# Designing a minibinder against a VOC domain-containing protein

Our target was a VOC domain-containing protein.

Target sequence: MYDHIGLRVRNLDASVRFYTAALAPLGHILCCKDETSAGLGPKGEPALWLYLDTTSTKGAAHIAFRANDHTAVARFHSEGLKAGGTDNGGAGPRADYGPTYYAAFLIDPDGNNIEAMSQ

Starting binder sequence: SPNAVVIEDADEGLHIAAIRFREDGKLSAFLVIQDLNGDPPEPREEKTFTTAEEMRAFLREQGLEEYADELVKVLEN

Every structure and every change in binding that follows was computed, not measured in the lab.

## 1. P41Y + E46Y

We began on the binder's fourth strand. Pro41 only grazed the target, and Glu46 sat against target Glu79, negative beside negative. With these substitutions, predicted affinity climbed, and the mutant became the baseline.

Tyr41 lay against target Pro25, Leu26, Gly27 and Asn68. Tyr46 touched target Ala21, Ala24 and Glu79 and hydrogen-bonded to the Ala21 backbone. Covering more surface and relieving the repulsion probably both helped.

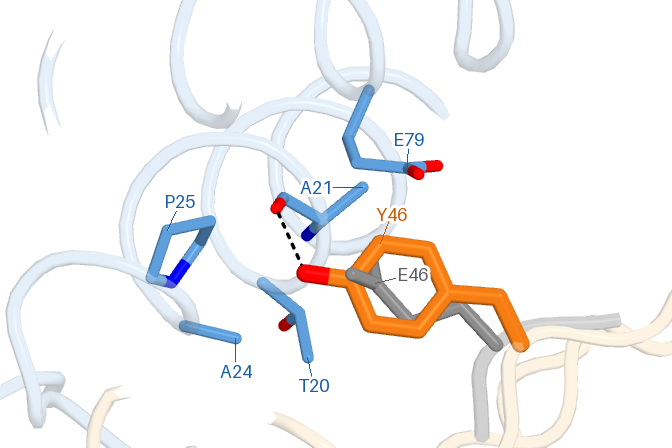
E46Y near target Ala21, Ala24 and Glu79, with the old side chain gray, the new one orange and target residues blue. Here and below, any dashes link polar atoms that lie close in one sampled model; the discussion ignores those that don't recur across predictions.

## 2. I19Q + F21V

On the second strand, Ile19 nestled against target Val16, Arg17, Thr20 and Leu30, and Phe21 leaned on Arg17. Predicted affinity following this pair turned out far lower.

The complex had no reliable pose. Glutamine likely suited that largely nonpolar patch poorly, and valine may have been too short to replace the ring.

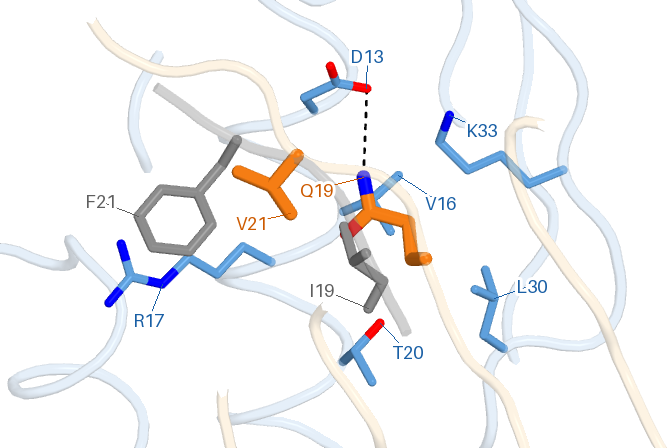
I19Q + F21V beside target Val16, Arg17, Thr20 and Leu30.

## 3. V6L + H15Q

Val6, on the first strand, touched target Leu30. His15, on the second, rested on target Ile29 and hydrogen-bonded to the Leu30 backbone. Modelled against the target, this mutant showed a large loss in affinity.

Yet Gln15 kept both interactions, and Leu6 added target Cys32. Binder Gln34 did lose its hydrogen bond to the target's His28 backbone, but the contacts hardly explained so steep a fall.

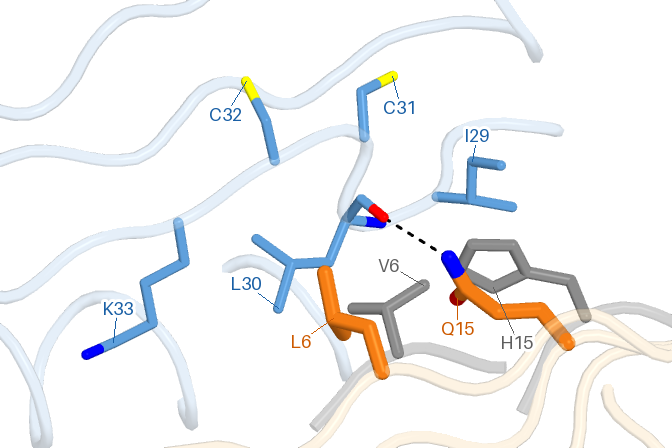
V6L + H15Q along target Ile29, Leu30 and Cys32.

## 4. F30Q + Y41T

Phe30, on the third strand, covered target Arg17 and Ala21, while Tyr41 spanned target Pro25 to Gly27 and Asn68. The prediction here was an affinity loss.

Gln30 stayed on target Arg17 and hydrogen-bonded to its backbone, but left Ala21. Thr41 reached only target Gly27. One new bond apparently could not repay the surface two rings had covered.

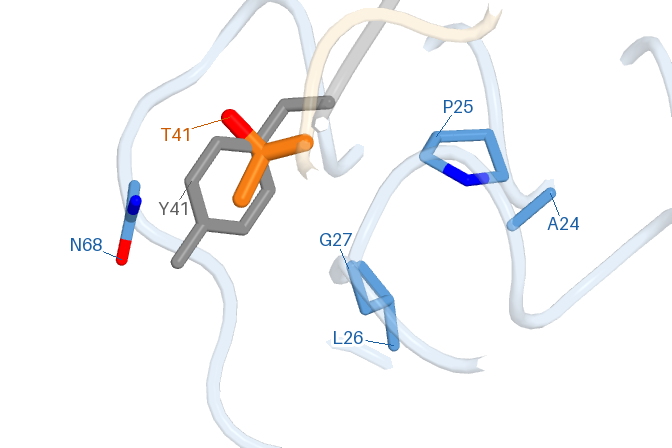
Y41T beside target Pro25, Leu26, Gly27 and Asn68.

## 5. Y41P + P43L

This mutant returned Tyr41 to proline and replaced nearby Pro43, which sat on target Ala24 and Pro25. With both changes made, computed affinity dropped sharply.

Pro41 touched only target Gly27, Leu43 lost target Pro25, and binder Glu42 lost its salt bridge to target Arg75. The fourth strand seemed to fit less snugly.

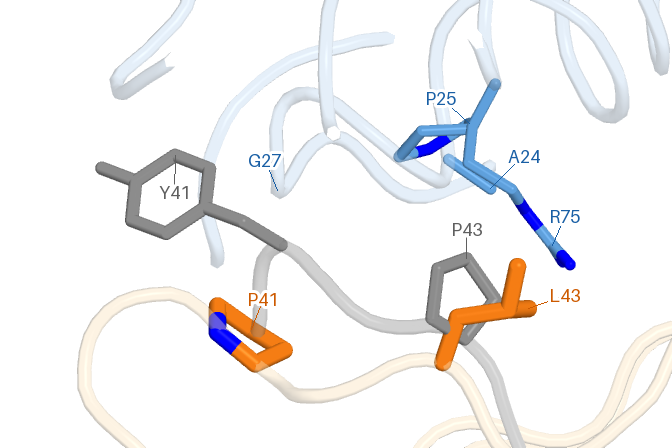
Y41P + P43L near target Ala24, Pro25, Gly27 and Arg75, with the old binder overlaid on the new pose.

## 6. F30R + Q34K

Back on the third strand, Phe30 lay on target Arg17 and Ala21, and Gln34 touched target Ala24 and bonded to the His28 backbone. Expected affinity afterward was much lower.

No convincing pose emerged. An arginine facing target Arg17 plausibly brought repulsion, though the lysine may have hurt too.

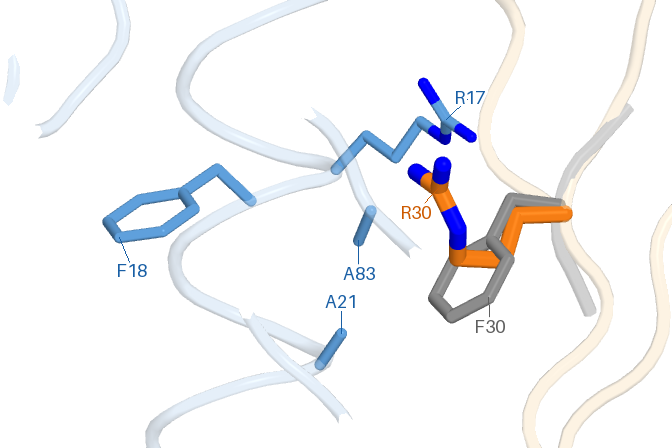
F30R near target Arg17 and Ala21, with the mutant overlaid on the baseline's pose.

## 7. F21W + P40N

Phe21 leaned on target Arg17, while Pro40, on the fourth strand, merely brushed target Ala24 and Gly27. Modelled against the target, this mutant gained affinity, and we carried it forward as the baseline.

Trp21 still lay on target Arg17, and Asn40 only skimmed target Asn68. Binder Tyr41 now met target Ile29 and Lys43, which binder Leu36 no longer touched. A broader ring may have suited arginine's flat, charged tip, or removing the proline may have let Tyr41 resettle.

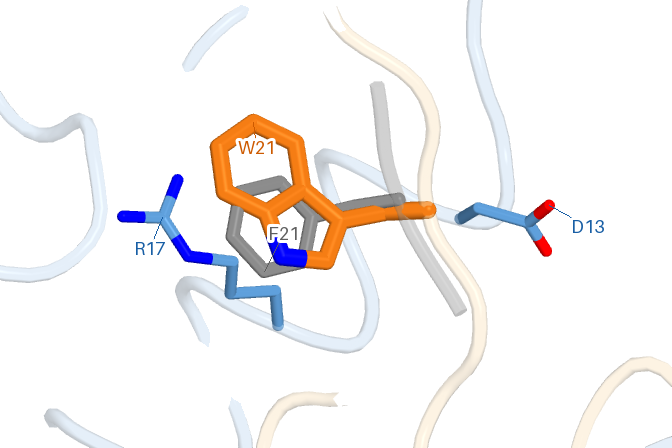
F21W beside target Asp13 and Arg17.

## 8. L27I + Y46I

Leu27, on the third strand, had no lasting target contact. Tyr46 touched target Ala21, Ala24 and Glu79 and bonded to the Ala21 backbone. The calculation pointed to an affinity loss.

Ile27 also stayed clear of the target, while Ile46 gave up both Ala24 and the hydrogen bond. That made the shorter, hydroxyl-free side chain at 46 the likelier cause.

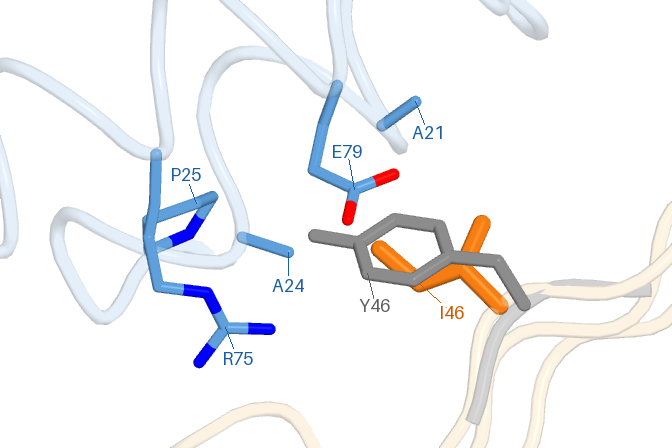
Y46I among target Ala21, Ala24 and Glu79.

## 9. W21F + P43L

Trp21 rested on target Arg17, and Pro43 on target Ala24 and Pro25. With these two replaced, predicted affinity fell steeply.

Phe21 kept its contact, but Leu43 again lost target Pro25. Binder Tyr46 left target Ala24 and traded its Ala21 hydrogen bond for one to Glu79. Proline's compact, rigid ring may have been keeping this strand seated.

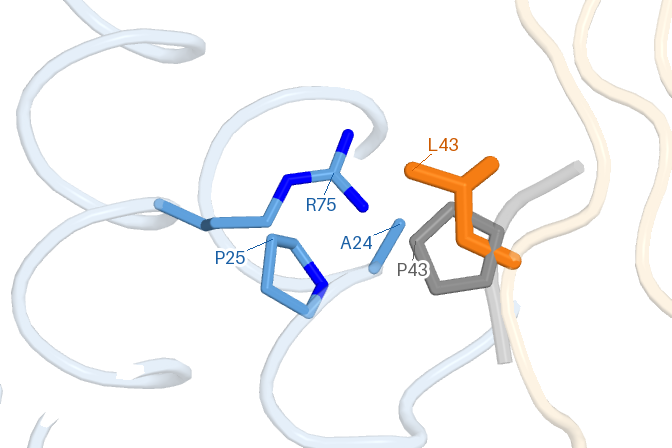
P43L beside target Ala24, Pro25 and Arg75.

## 10. H15Q + T50S

His15 engaged target Ile29 and the Leu30 backbone, whereas Thr50 sat in a loop without steady target contact. Computed affinity following these substitutions was far lower.

The binder could not be placed with confidence. Since only His15 had been at the interface, I would suspect its loss, although serine could have affected the fold.

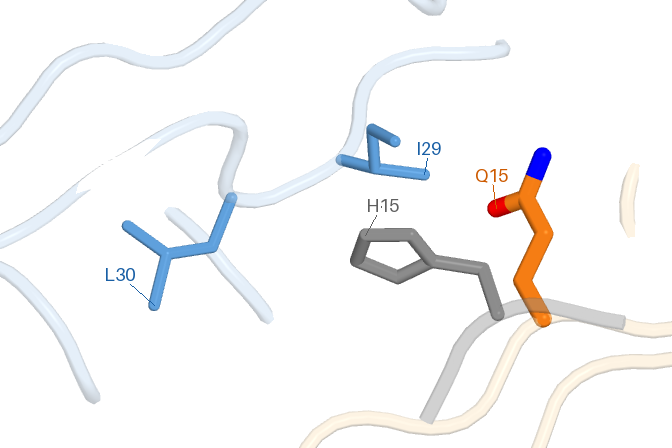
H15Q next to target Ile29 and Leu30.

## 11. A4R + V6A

On the first strand, Ala4 touched target Lys33 and Val6 touched target Leu30. Modelled against the target, this mutant lost a great deal of affinity.

Its pose was uncertain. Arginine probably put a bulky positive group beside the lysine, while alanine offered the leucine less hydrophobic surface.

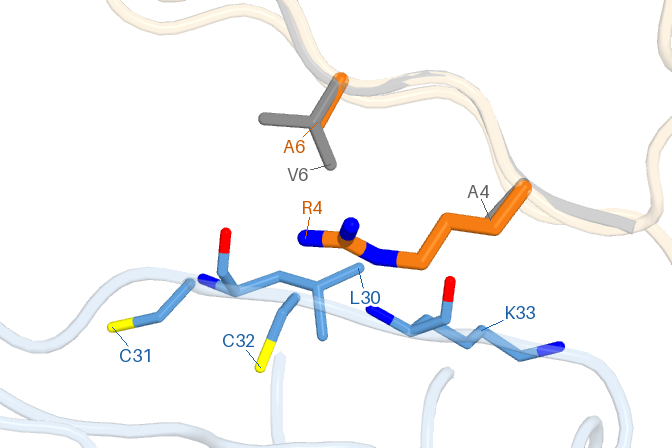
A4R + V6A near target Leu30 and Lys33, with the mutant overlaid on the baseline's pose.

## 12. N3K + Y46F

Asn3, in a loop, grazed target Asp13, Lys33 and Glu35, and Tyr46 held its hydrogen bond to the target's Ala21 backbone. The prediction was a large affinity loss.

Lys3 formed a salt bridge with target Asp13. Phe46 kept the ring's contacts but lost the hydrogen bond, suggesting that the hydroxyl mattered. Still, the Ile46 mutant had lacked it too and suffered less, so that was probably not the whole story.

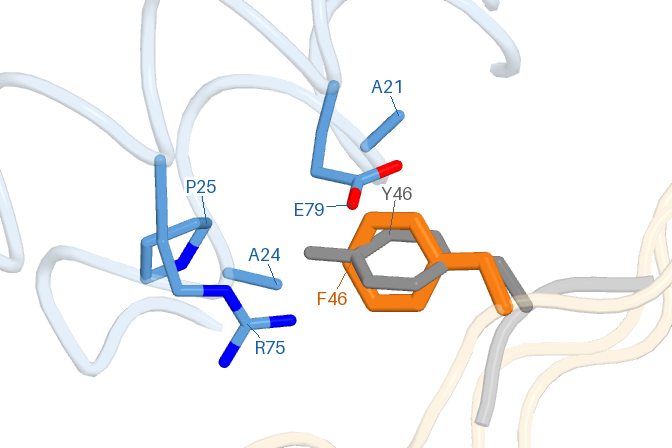
Y46F among target Ala21, Ala24 and Glu79.

## 13. F30T + Y41P

Phe30 covered target Arg17 and Ala21, and Tyr41 lay on target Ile29 and Lys43. With both rings exchanged, expected affinity plunged.

There was no dependable pose to inspect. As in mutant 4, smaller residues presumably left too little surface against the target.

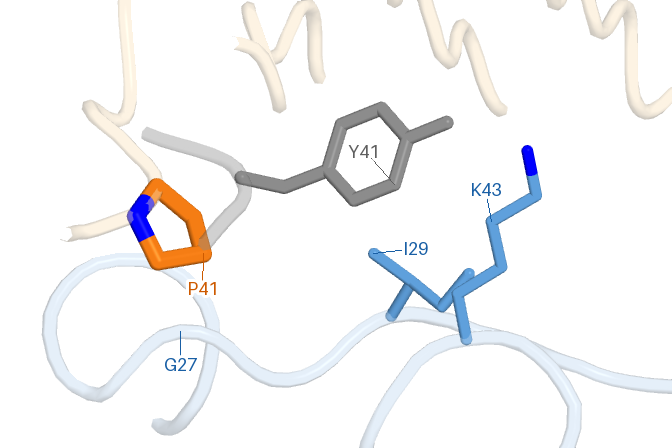
Y41P near target Gly27, Ile29 and Lys43.

## 14. E8N + I19V

Glu8, on the first strand, formed a salt bridge with target Lys43, and Ile19 met target Val16, Thr20 and Leu30. Predicted affinity after this pair came out lower.

Neutral Asn8 scarcely reached the lysine, and Val19, just one carbon shorter, kept only target Val16. Lost charge pairing and looser packing could each have contributed.

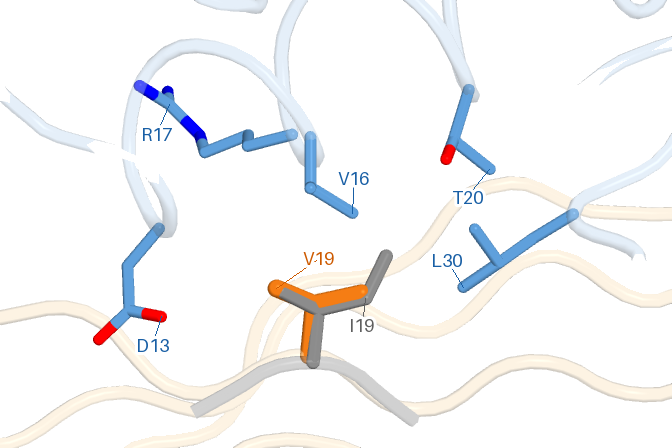
I19V beside target Val16, Thr20 and Leu30.

## 15. V6T + A17L

Val6 and the second strand's Ala17 both touched target Leu30. Modelled against the target, this mutant showed a severe loss in affinity.

No trustworthy arrangement appeared. Threonine may have been too polar for that spot, or leucine too large for alanine's space.

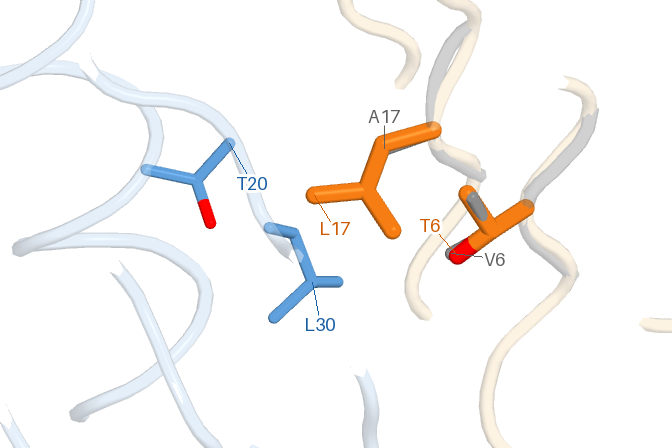
V6T + A17L near target Thr20 and Leu30, with the mutant overlaid on the baseline's pose.

## 16. Y41N + P43E

Tyr41 rested on target Ile29 and Lys43, and Pro43 on target Ala24 and Pro25. The calculation gave a large affinity loss.

Asn41 hydrogen-bonded to the target's Gly27 backbone, and Glu43 paired with target Arg75 but left Ala24. Binder Glu8 lost its salt bridge, and binder Ala17 came off target Leu30. The new, probably water-exposed polar contacts seemed a poor trade for the original fit.

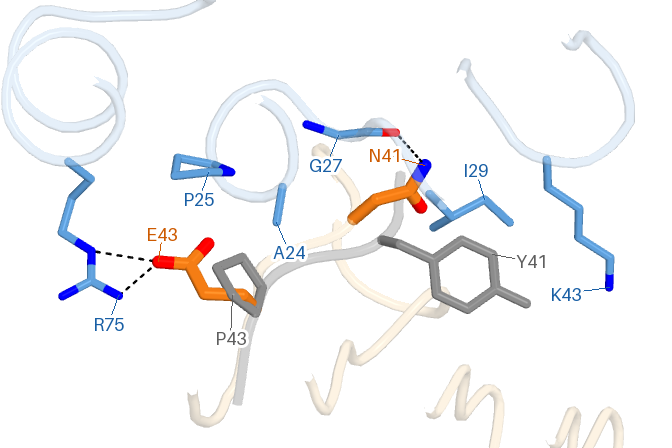
Y41N + P43E among target Ala24, Pro25, Gly27, Ile29, Lys43 and Arg75.

## 17. H15Q + W21F

His15 sat at target Ile29 and Leu30, and Trp21 at target Arg17. With these substitutions, predicted affinity slid a long way.

Both new residues kept the old contacts. Binder Ala17 lost target Leu30 and binder Ile19 gained target Arg17, which explained little. But every Gln15 mutant so far had fared badly, hinting that histidine's ring supplied something beyond the hydrogen bond.

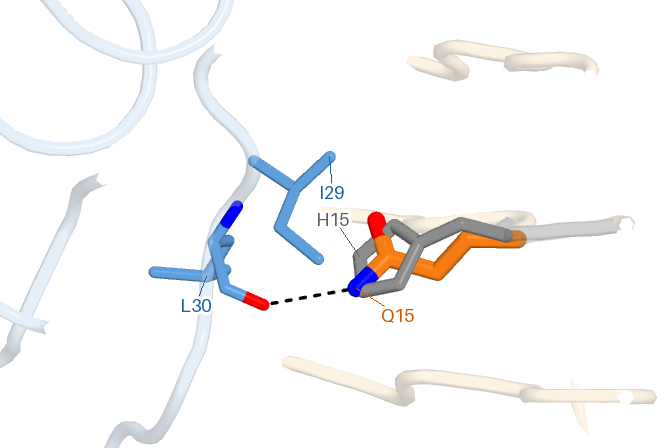
H15Q beside target Ile29 and Leu30.

## 18. H15Y + Y46N

His15 and Tyr46 each hydrogen-bonded to the target's backbone, at Leu30 and Ala21 respectively. Computed affinity following this pair was much lower.

The pose was unresolved. Tyrosine was perhaps too long to bond as histidine had, and asparagine too short to stand in for tyrosine.

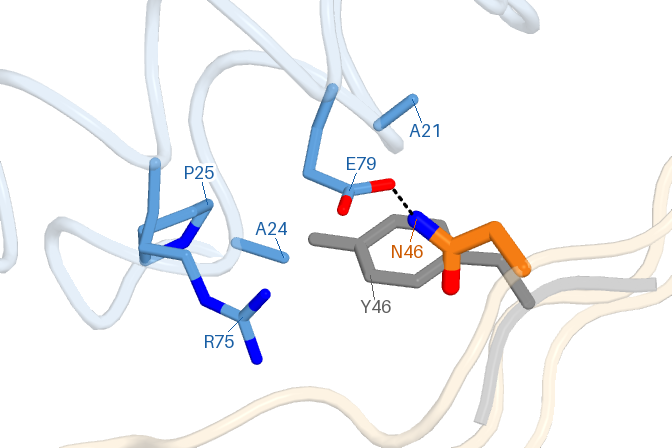
Y46N near target Ala21, Ala24 and Glu79.

## What this target wants

The best design was mutant 7, carrying F21W + P40N + P41Y + E46Y. Its predicted affinity was far above the start's, and its interface was modelled with confidence.

Its sequence: SPNAVVIEDADEGLHIAAIRWREDGKLSAFLVIQDLNGDNYEPREYKTFTTAEEMRAFLREQGLEEYADELVKVLEN

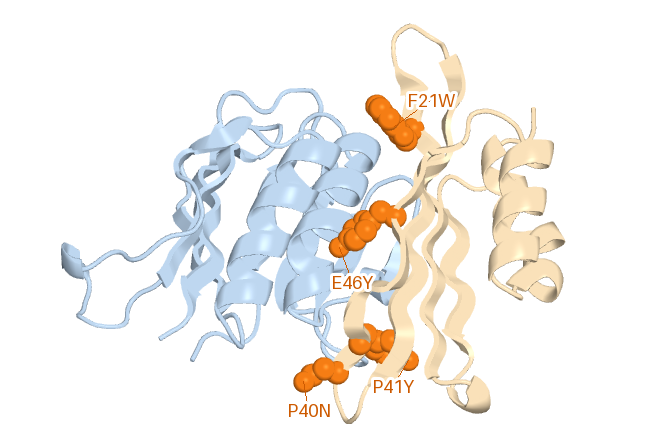
The whole final complex, with the target pale blue, the binder pale orange and side chains that differ from the start as orange spheres.

Because substitutions always came in pairs, take each preference as an inference. Along the target's helical face, the predictions favored aromatic binder residues: Trp21 and Phe30 on Arg17, and Tyr46 over Ala21 and Ala24, bonding to the backbone. Compact Pro43 suited target Ala24 and Pro25.

Around target Leu30, they favored a close nonpolar fit from binder Val6, Ala17 and Ile19, with His15 and Gln34 hydrogen-bonding to the target's backbone. At target Lys43, they favored binder Glu8 for charge pairing and Tyr41 for packing, shared with target Ile29.

They argued against putting like charges beside target Arg17, Lys33 or Glu79, shrinking the aromatic residues, replacing binder His15 or Pro43, and trading snug packing for an extra hydrogen bond or salt bridge.